# Editing a nanobody against a PAC domain-containing protein

The target is a PAC domain-containing protein from Pseudomonadota: MAERIRTHDWSDTPLGPIEGWPQSLKTVVGMMVAAPNPMVLLWGQAGTLIYNDGYARFAGRRHPELLGMGAREGWPEIADFNDTNIRRALAGEAWSLKDQELTLDRRGSPEPTWLDLDYVPVGDESGRPAGLIVFVTETTDRVQAERRVREEAERQRQML

The starting nanobody, numbered sequentially along its chain, is: QVQLQESGGGLVQAGGSLRLSCAASGHISDDSWFGWFRQAPGKEREFVGAILWSVGFTSYADSVKDRFTISRDNAKNTVYLEMNNLKPEDTAVYYCAAVDDILTTVTNPESYDYWGQGTQVTVSS

Structure prediction before any mutation:
Amino acid sequence: MAERIRTHDWSDTPLGPIEGWPQSLKTVVGMMVAAPNPMVLLWGQAGTLIYNDGYARFAGRRHPELLGMGAREGWPEIADFNDTNIRRALAGEAWSLKDQELTLDRRGSPEPTWLDLDYVPVGDESGRPAGLIVFVTETTDRVQAERRVREEAERQRQML
Amino acid sequence: QVQLQESGGGLVQAGGSLRLSCAASGHISDDSWFGWFRQAPGKEREFVGAILWSVGFTSYADSVKDRFTISRDNAKNTVYLEMNNLKPEDTAVYYCAAVDDILTTVTNPESYDYWGQGTQVTVSS
């Protein structure tokens, strides 16, 4: 992702060209692209999307087109959810969600997913919140496996 | 422009510890990454870990995670690699590398513009 971010045309985004990026934005992006865990940055009011390789794999067919989109355009099926997340982060709030269910279209049709999500506001040089970084862990397989075990146990109990 | 010099290599018994230093001369910017790489005989150069100079953020290869620690000393323009619980498979020449580009692929040795001469680490069983 580092090279793709470097060569992307940011002039049509609210961020503008990389030469004009504040050091706060460059530092967060540098750390994010070096990190192994899936991460996405939503910068500014529009939630302009920048992400690492882990998130690119999570995004499936939405990658690479997600890069530089506003959050509403990039994930229209959860646009209101992300609007709320951006508002909270720009107000300086940090929070976590465990096994959050989201229906996402990342493979050509809507599919249910379950995610652990950590939301952390990112300040700019003014010291005010300017963006949101999200740590994403997909828990779909574990949630679905636990459901199958619970459903099998209930079926066996009803057979008595 | 940056010149790099590694030091602190040597012979150590398995389970032992060793600390490598990478002294940098020249200007180090807030956009600088430092990487540690190693090369065993007959193998390609392998990523060990990296540190972002400005804030001290670190990233490690899975093979060394929890055993190796990268740090830096701003006052001395020096990056450190602390190696604990050393194993014979850690035997290699260790290289320090740097690049003044915050948007780099830290695991790719071709992304780094400046290299030290290397220091030998030998772990005996």

Binding has not been measured, and every structure and outcome here is a computed prediction.

## CDR1 and its neighbours

The first trial makes two binder edits, Asp31Glu and Trp33Tyr. Asp31 forms a hydrogen bond with the target's Gln23 and a salt bridge with its Lys26, while Trp33 rests on its Ala34. Is the variant predicted to bind more tightly than the incumbent, which for now is the starting design?

No, predicted binding is weaker, and the variant has no reliable placement on the target. Both edits preserve the general chemistry, so exact length or ring size may matter at one or both positions.

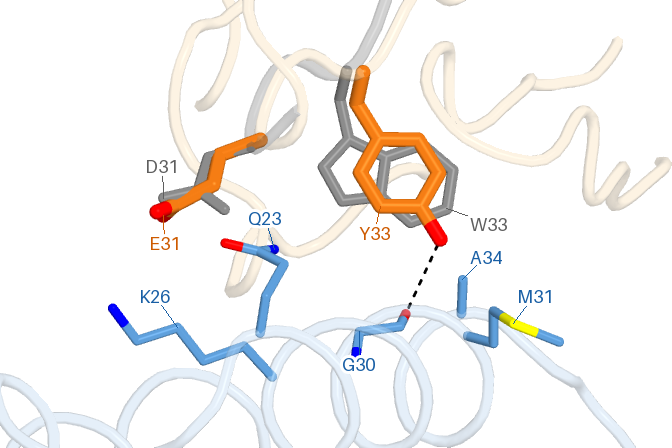
Asp31Glu and Trp33Tyr near the target's Gln23, Lys26 and Ala34, with old side chains gray, new ones orange and target residues blue. Only one of the repeated predictions is pictured each time, with dashes for its possible hydrogen bonds; the text counts only contacts that most of the models share.

The binder's Asp30 lies against the target's Gln23. True or false: with Asp30Tyr, predicted binding falls below the incumbent's?

True, and far below. No convincing complex emerges. The ring may be too bulky here, or the loop may depend on the small acidic side chain.

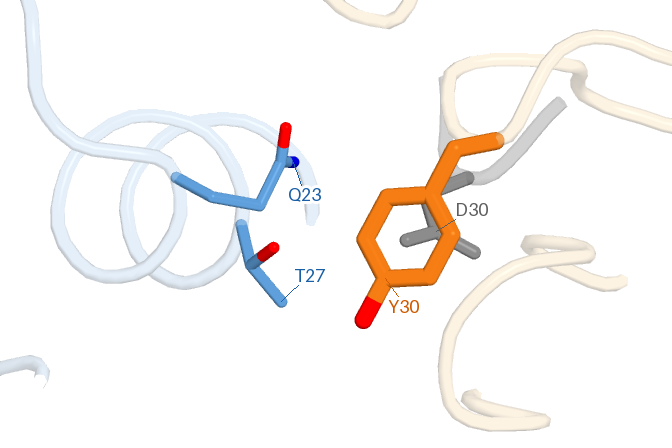
Asp30Tyr beside the target's Gln23 and Thr27.

What is Asp31Tyr likely to do to binding, given Asp31's bonds to the target's Gln23 and Lys26?

Most likely diminish it greatly. The model cannot place this variant with confidence. Tyrosine has no negative charge to offer the lysine, which plausibly explains part of the loss.

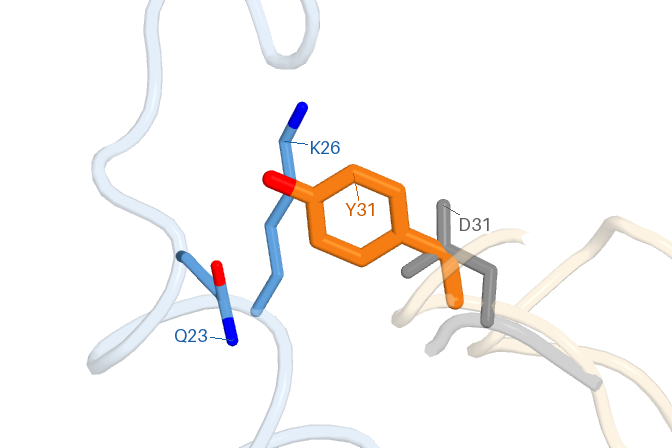
Asp31Tyr with the target's Gln23 and Lys26.

The next trial pairs Asp31Gly, at the same contact with the target's Gln23 and Lys26, with Leu52Asn in CDR2, where leucine grazes the target's Thr27 and Met31. How would you describe the predicted impact?

Strongly negative, with no dependable binding arrangement. Glycine removes the bonding side chain and asparagine makes a greasy spot polar. Either could be responsible.

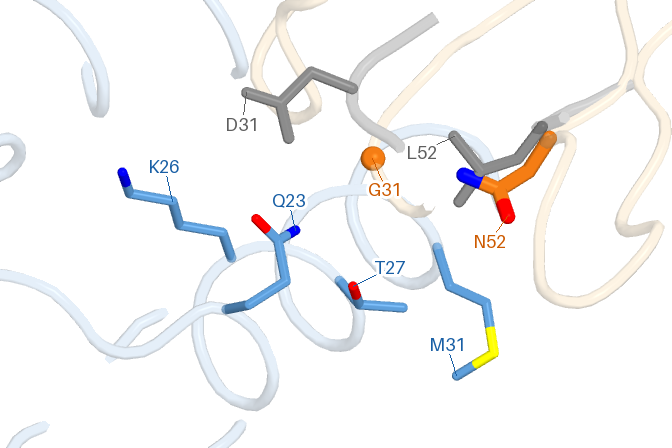
Asp31Gly and Leu52Asn near the target's Gln23, Lys26, Thr27 and Met31.

Trp33 covers the target's Ala34, while Val106 in CDR3 makes no lasting contact. Is a binder with Trp33Leu and Val106Trp expected to bind more tightly than the incumbent?

No, it is expected to bind far more weakly, and its position is uncertain. Losing a broad ring at 33 or crowding one in at 106 could each spoil the fit. The starting design remains the incumbent.

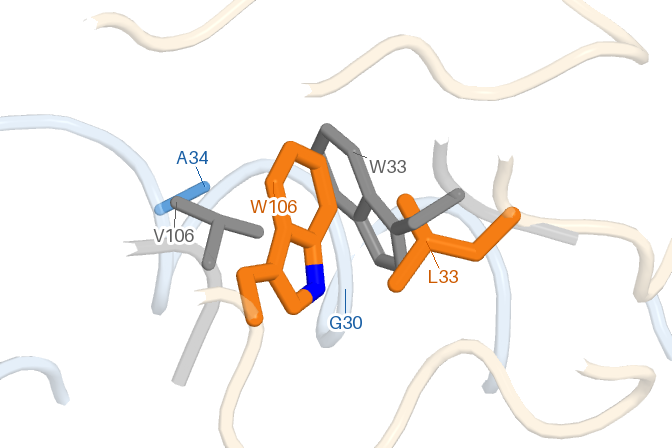
Trp33Leu and Val106Trp near the target's Gly30 and Ala34.

## CDR3 around the target's Arg6

The binder's Asp101 forms a salt bridge with the target's Arg6. True or false: Asp101Glu lowers predicted binding?

False. Predicted binding improves, and this variant becomes the incumbent. Glu101 lies against Arg6 without the salt bridge, and the binder's Leu103 loses its contact with the target's Ile5. The longer side chain may sit more comfortably along the arginine, but the contacts do not explain the gain.

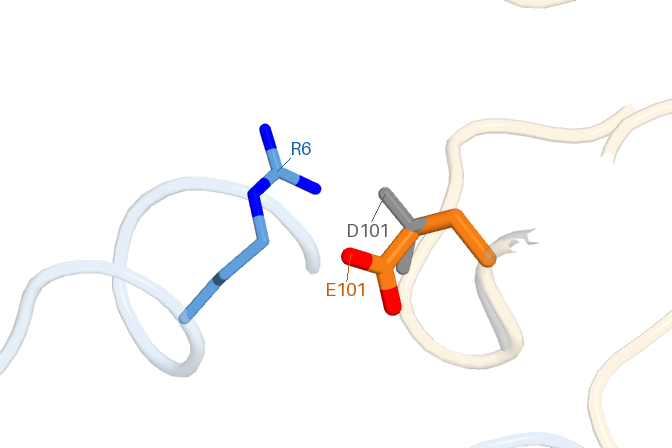
Asp101Glu beside the target's Arg6.

In the new incumbent, Asp30 only brushes the target's Gln23, and Ile102 leans on its Lys26 and Thr27. What are Asp30Ser and Ile102Pro together likely to do?

Probably diminish binding sharply. No trustworthy complex is found. Proline would sacrifice some hydrophobic contact and constrain the CDR3 backbone, though the loss of Asp30 could matter too.

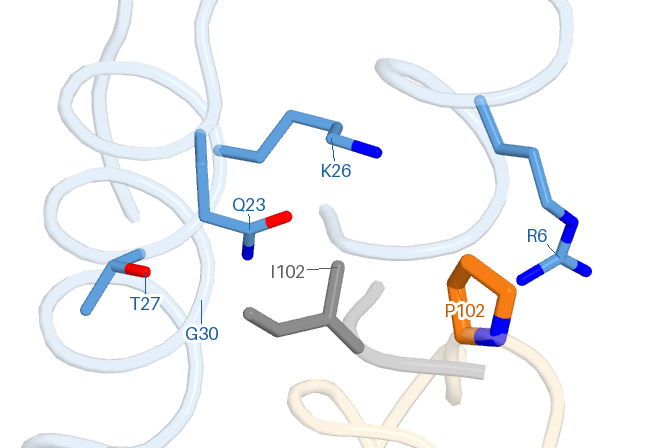
Ile102Pro laid onto the earlier design's pose, near the target's Lys26 and Thr27.

Ser54 in CDR2 just reaches the target's Thr27. Leu103 touches the target's Arg6 and Val29, and its backbone forms a hydrogen bond with Arg6. How would you describe the modelled impact of Ser54Leu with Leu103Gln?

Very negative, and the binder finds no clear position. A polar amide is probably a poor substitute for leucine against valine, but added bulk at 54 cannot be ruled out.

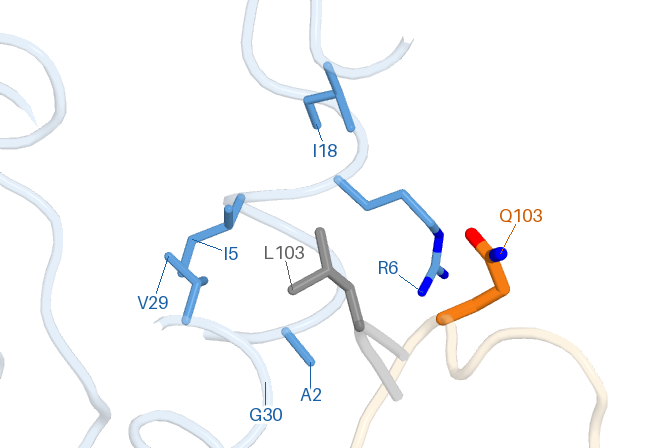
Leu103Gln laid onto the earlier design's pose, among the target's Ile5, Arg6, Ile18 and Val29.

Another trial combines Leu103Phe, at that contact with the target's Arg6 and Val29, and Thr105Ala, where threonine skims the target's Ala2. Is the variant predicted to bind more tightly than the incumbent?

Yes, and both edits are carried forward. Phe103 keeps the backbone hydrogen bond and nestles among the target's Ile5, Arg6, Ile18, Trp21, Lys26, Val29 and Gly30. Ala105 still only skims Ala2, and the binder's Ser59 loses a hydrogen bond to the backbone of the target's Ala34. The ring appears to fill a largely hydrophobic pocket better than leucine does, although the trial does not separate the two edits.

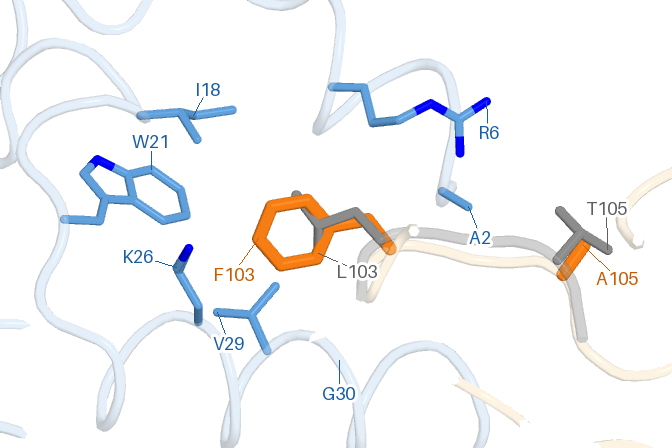
Leu103Phe and Thr105Ala with the target's Ala2, Arg6, Ile18, Trp21, Lys26 and Val29.

## The contacts made by CDR2 and the other loops

Phe57 in CDR2 sits on the target's Met31, while Ser111 in CDR3 has no persistent contact. True or false: with Phe57Tyr and Ser111Asp, the binder is predicted to bind less well?

False. Predicted binding is about the same, and the incumbent stays. Tyr57 still sits on Met31, and Asp111 makes no lasting contact either. Methionine pairs well with aromatic rings, and either ring seems to serve.

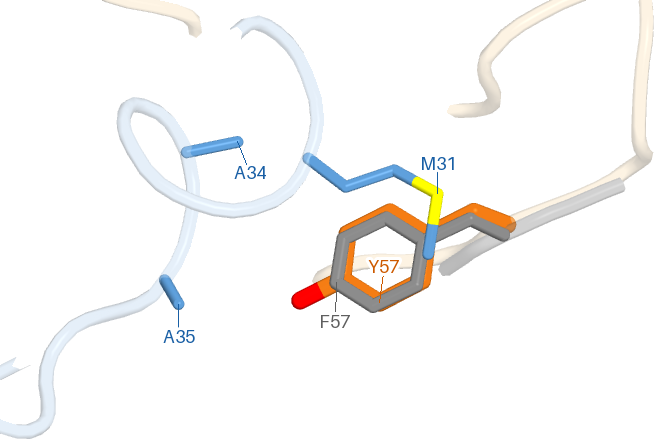
Phe57Tyr near the target's Met31, Ala34 and Ala35.

What are Asp31Leu and Phe57Trp likely to do, when Asp31 bonds to the target's Gln23 and Lys26 and Phe57 meets its Met31?

Most likely weaken binding a great deal. Trp57 spreads over the target's Met31, Ala34 and Ala35, and the binder's Leu52 now presses on Met31 too. However, Leu31 holds no steady contact, and Ile102 loses touch with the target's Lys26. The extra hydrophobic contact apparently cannot make up for the lost polar bonds, though tryptophan may carry a cost of its own.

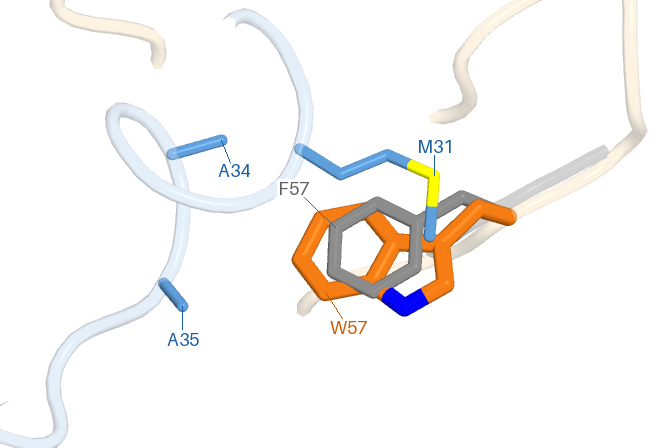
Phe57Trp against the target's Met31, Ala34 and Ala35.

Glu101 lies along the target's Arg6, and Phe103 occupies the pocket beside it. How would you describe the predicted impact of Glu101Asp with Phe103Met?

Heavily negative. Asp101 regains its salt bridge with Arg6, and Ser59 its hydrogen bond to the target's Ala34. But Met103 touches only the target's Trp21, Lys26 and Val29, and the backbone bond to Arg6 is gone. A poorly filled pocket probably adds to the cost of undoing the earlier edit at 101.

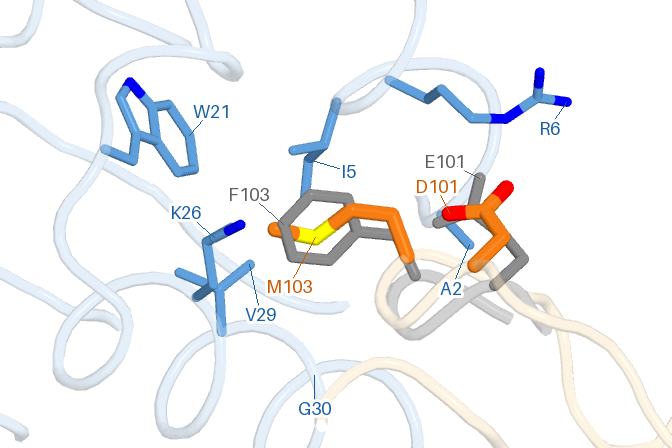
Glu101Asp and Phe103Met with the target's Arg6, Trp21, Lys26 and Val29.

Phe103Gln changes only the residue in that pocket, whose lining includes the target's Ile5, Ile18, Trp21 and Val29. Is this variant expected to bind more tightly than the incumbent?

No, expected binding is far weaker, with no credible docked arrangement. This single edit shows how much the prediction depends on position 103. Burying an amide among hydrocarbon side chains likely costs hydrogen bonds to water that the pocket cannot replace.

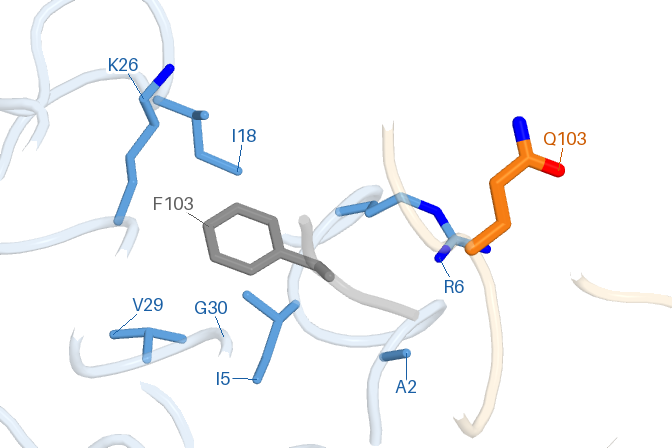
Phe103Gln laid onto the earlier design's pose, among the target's Ile5, Arg6, Ile18 and Val29.

In CDR2, Phe57 rests on the target's Met31 and Ser59 lightly touches its Ala34. True or false: Phe57Tyr with Ser59Pro reduces predicted binding?

False. Predicted binding improves, and this pair joins the incumbent. Tyr57 stays on Met31 and Pro59 only grazes Ala34, so the contacts offer no explanation. Since Phe57Tyr made little difference alongside Ser111Asp, proline may be helping by stiffening the backbone, but it is not tested alone.

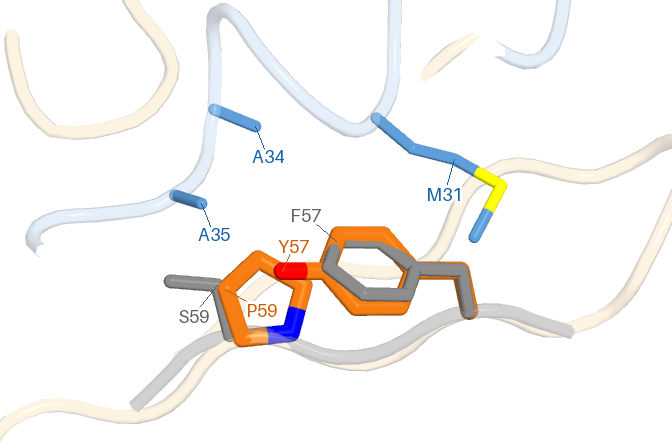
Phe57Tyr and Ser59Pro near the target's Met31, Ala34 and Ala35.

Leu52 brushes the target's Thr27 and Met31, and Phe103 fills the pocket by its Trp21 and Val29. What are Leu52Lys and Phe103Tyr likely to do?

Likely diminish binding severely. The model settles on no firm complex. The pocket may have no room or partner for a hydroxyl, and a charge beside the target's Met31 could also be unwelcome.

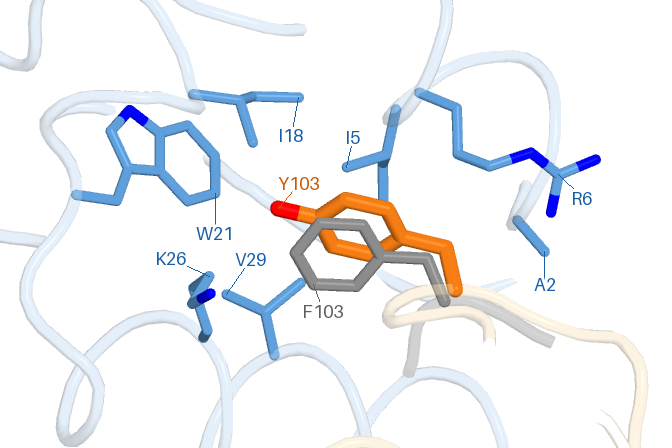
Phe103Tyr laid onto the earlier design's pose, among the target's Ile5, Ile18, Trp21 and Val29.

## The central stretch of CDR3

Ile102 lies against the target's Lys26 and Thr27, next to Phe103 in its pocket. How would you describe the computed impact of Ile102Thr with Phe103His?

Strongly negative, leaving the binder's placement unresolved. Both edits put smaller, more polar side chains where hydrophobic ones meet the target. That is a plausible cause, though their shares are unknown.

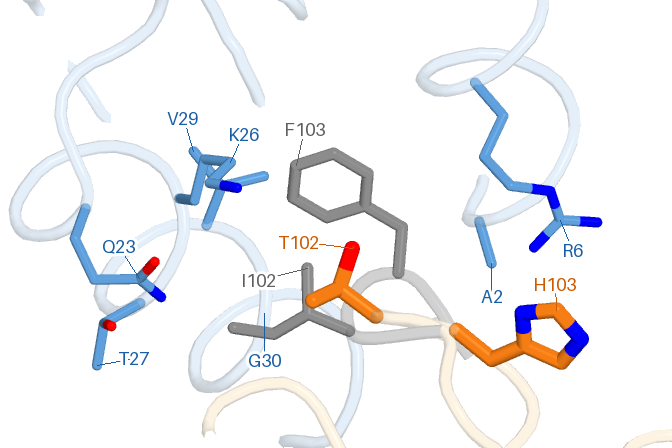
Ile102Thr and Phe103His laid onto the earlier design's pose, near the target's Arg6, Lys26, Thr27 and Val29.

The binder's Thr104 makes only light contact with the target's Ala2, Arg6 and Val33. Is the Thr104Tyr variant predicted to bind more tightly than the incumbent?

No, it is predicted to bind far more weakly and cannot be positioned reliably. Light contact need not mean spare room, and a large ring here might disturb the neighbouring Phe103.

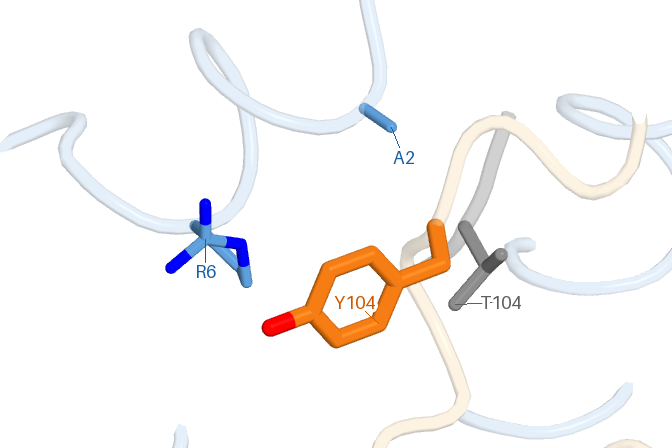
Thr104Tyr beside the target's Ala2 and Arg6.

Thr104Glu replaces the same threonine near the target's Ala2, Arg6 and Val33. True or false: predicted binding drops below the incumbent's?

True, it drops, though less than with tyrosine. Glu104 forms a salt bridge with Arg6, and the binder's Asp30 settles against the target's Gln23, so the contacts alone do not account for the loss. Both replacements suggest that this position prefers a compact side chain.

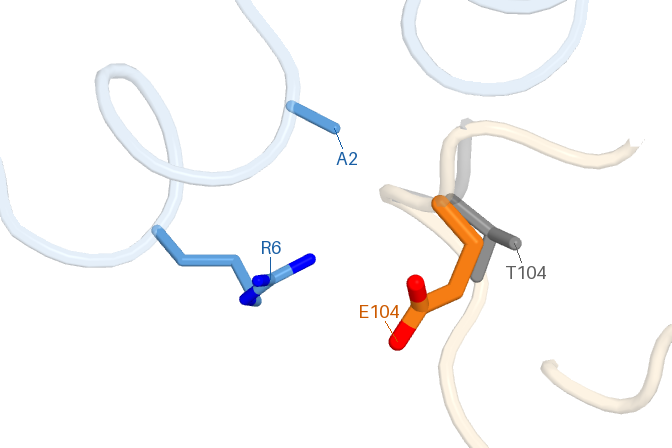
Thr104Glu beside the target's Ala2 and Arg6.

## What this target wants from a binder

The best design carries Phe57Tyr, Ser59Pro, Asp101Glu, Leu103Phe and Thr105Ala. It is predicted to bind far better than the starting nanobody, with a confidently modelled interface.

Its sequence is: QVQLQESGGGLVQAGGSLRLSCAASGHISDDSWFGWFRQAPGKEREFVGAILWSVGYTPYADSVKDRFTISRDNAKNTVYLEMNNLKPEDTAVYYCAAVDEIFTAVTNPESYDYWGQGTQVTVSS

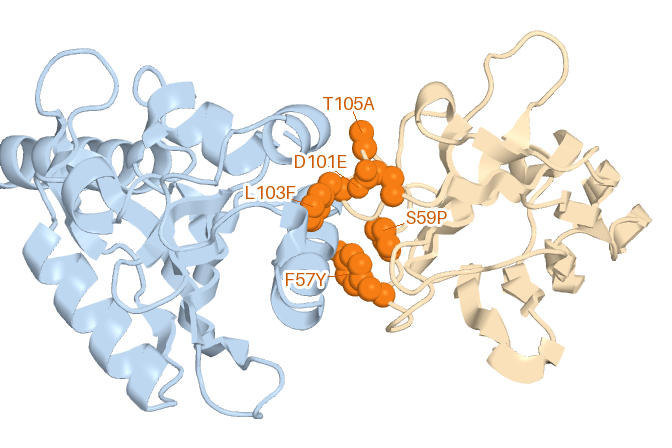
The whole final complex, with the target pale blue, the binder pale orange and side chains that differ from the start as orange spheres.

The predictions favor phenylalanine at binder position 103, filling a mostly hydrophobic pocket on this largely helical surface while its backbone bonds to the target's Arg6. They also favor keeping Asp31 paired with the target's Gln23 and Lys26, and glutamate over aspartate at 101, beside Arg6.

Around these positions, the favored design supplies hydrophobic and aromatic contacts: Ile102 on the target's Lys26 and Thr27, Val55 on its Thr27, Tyr57 on its Met31, and Trp33 and Val106 on its Ala34. Phenylalanine also appears acceptable at 57, while Pro59 and Ala105 have support only as members of paired edits.

The predictions argue against polar side chains at 103, replacing Asp31, and added bulk at 30 or 104. They give no reason to chase salt bridges with the target's Arg6, since every edit that adds one belongs to a variant with weaker predicted binding.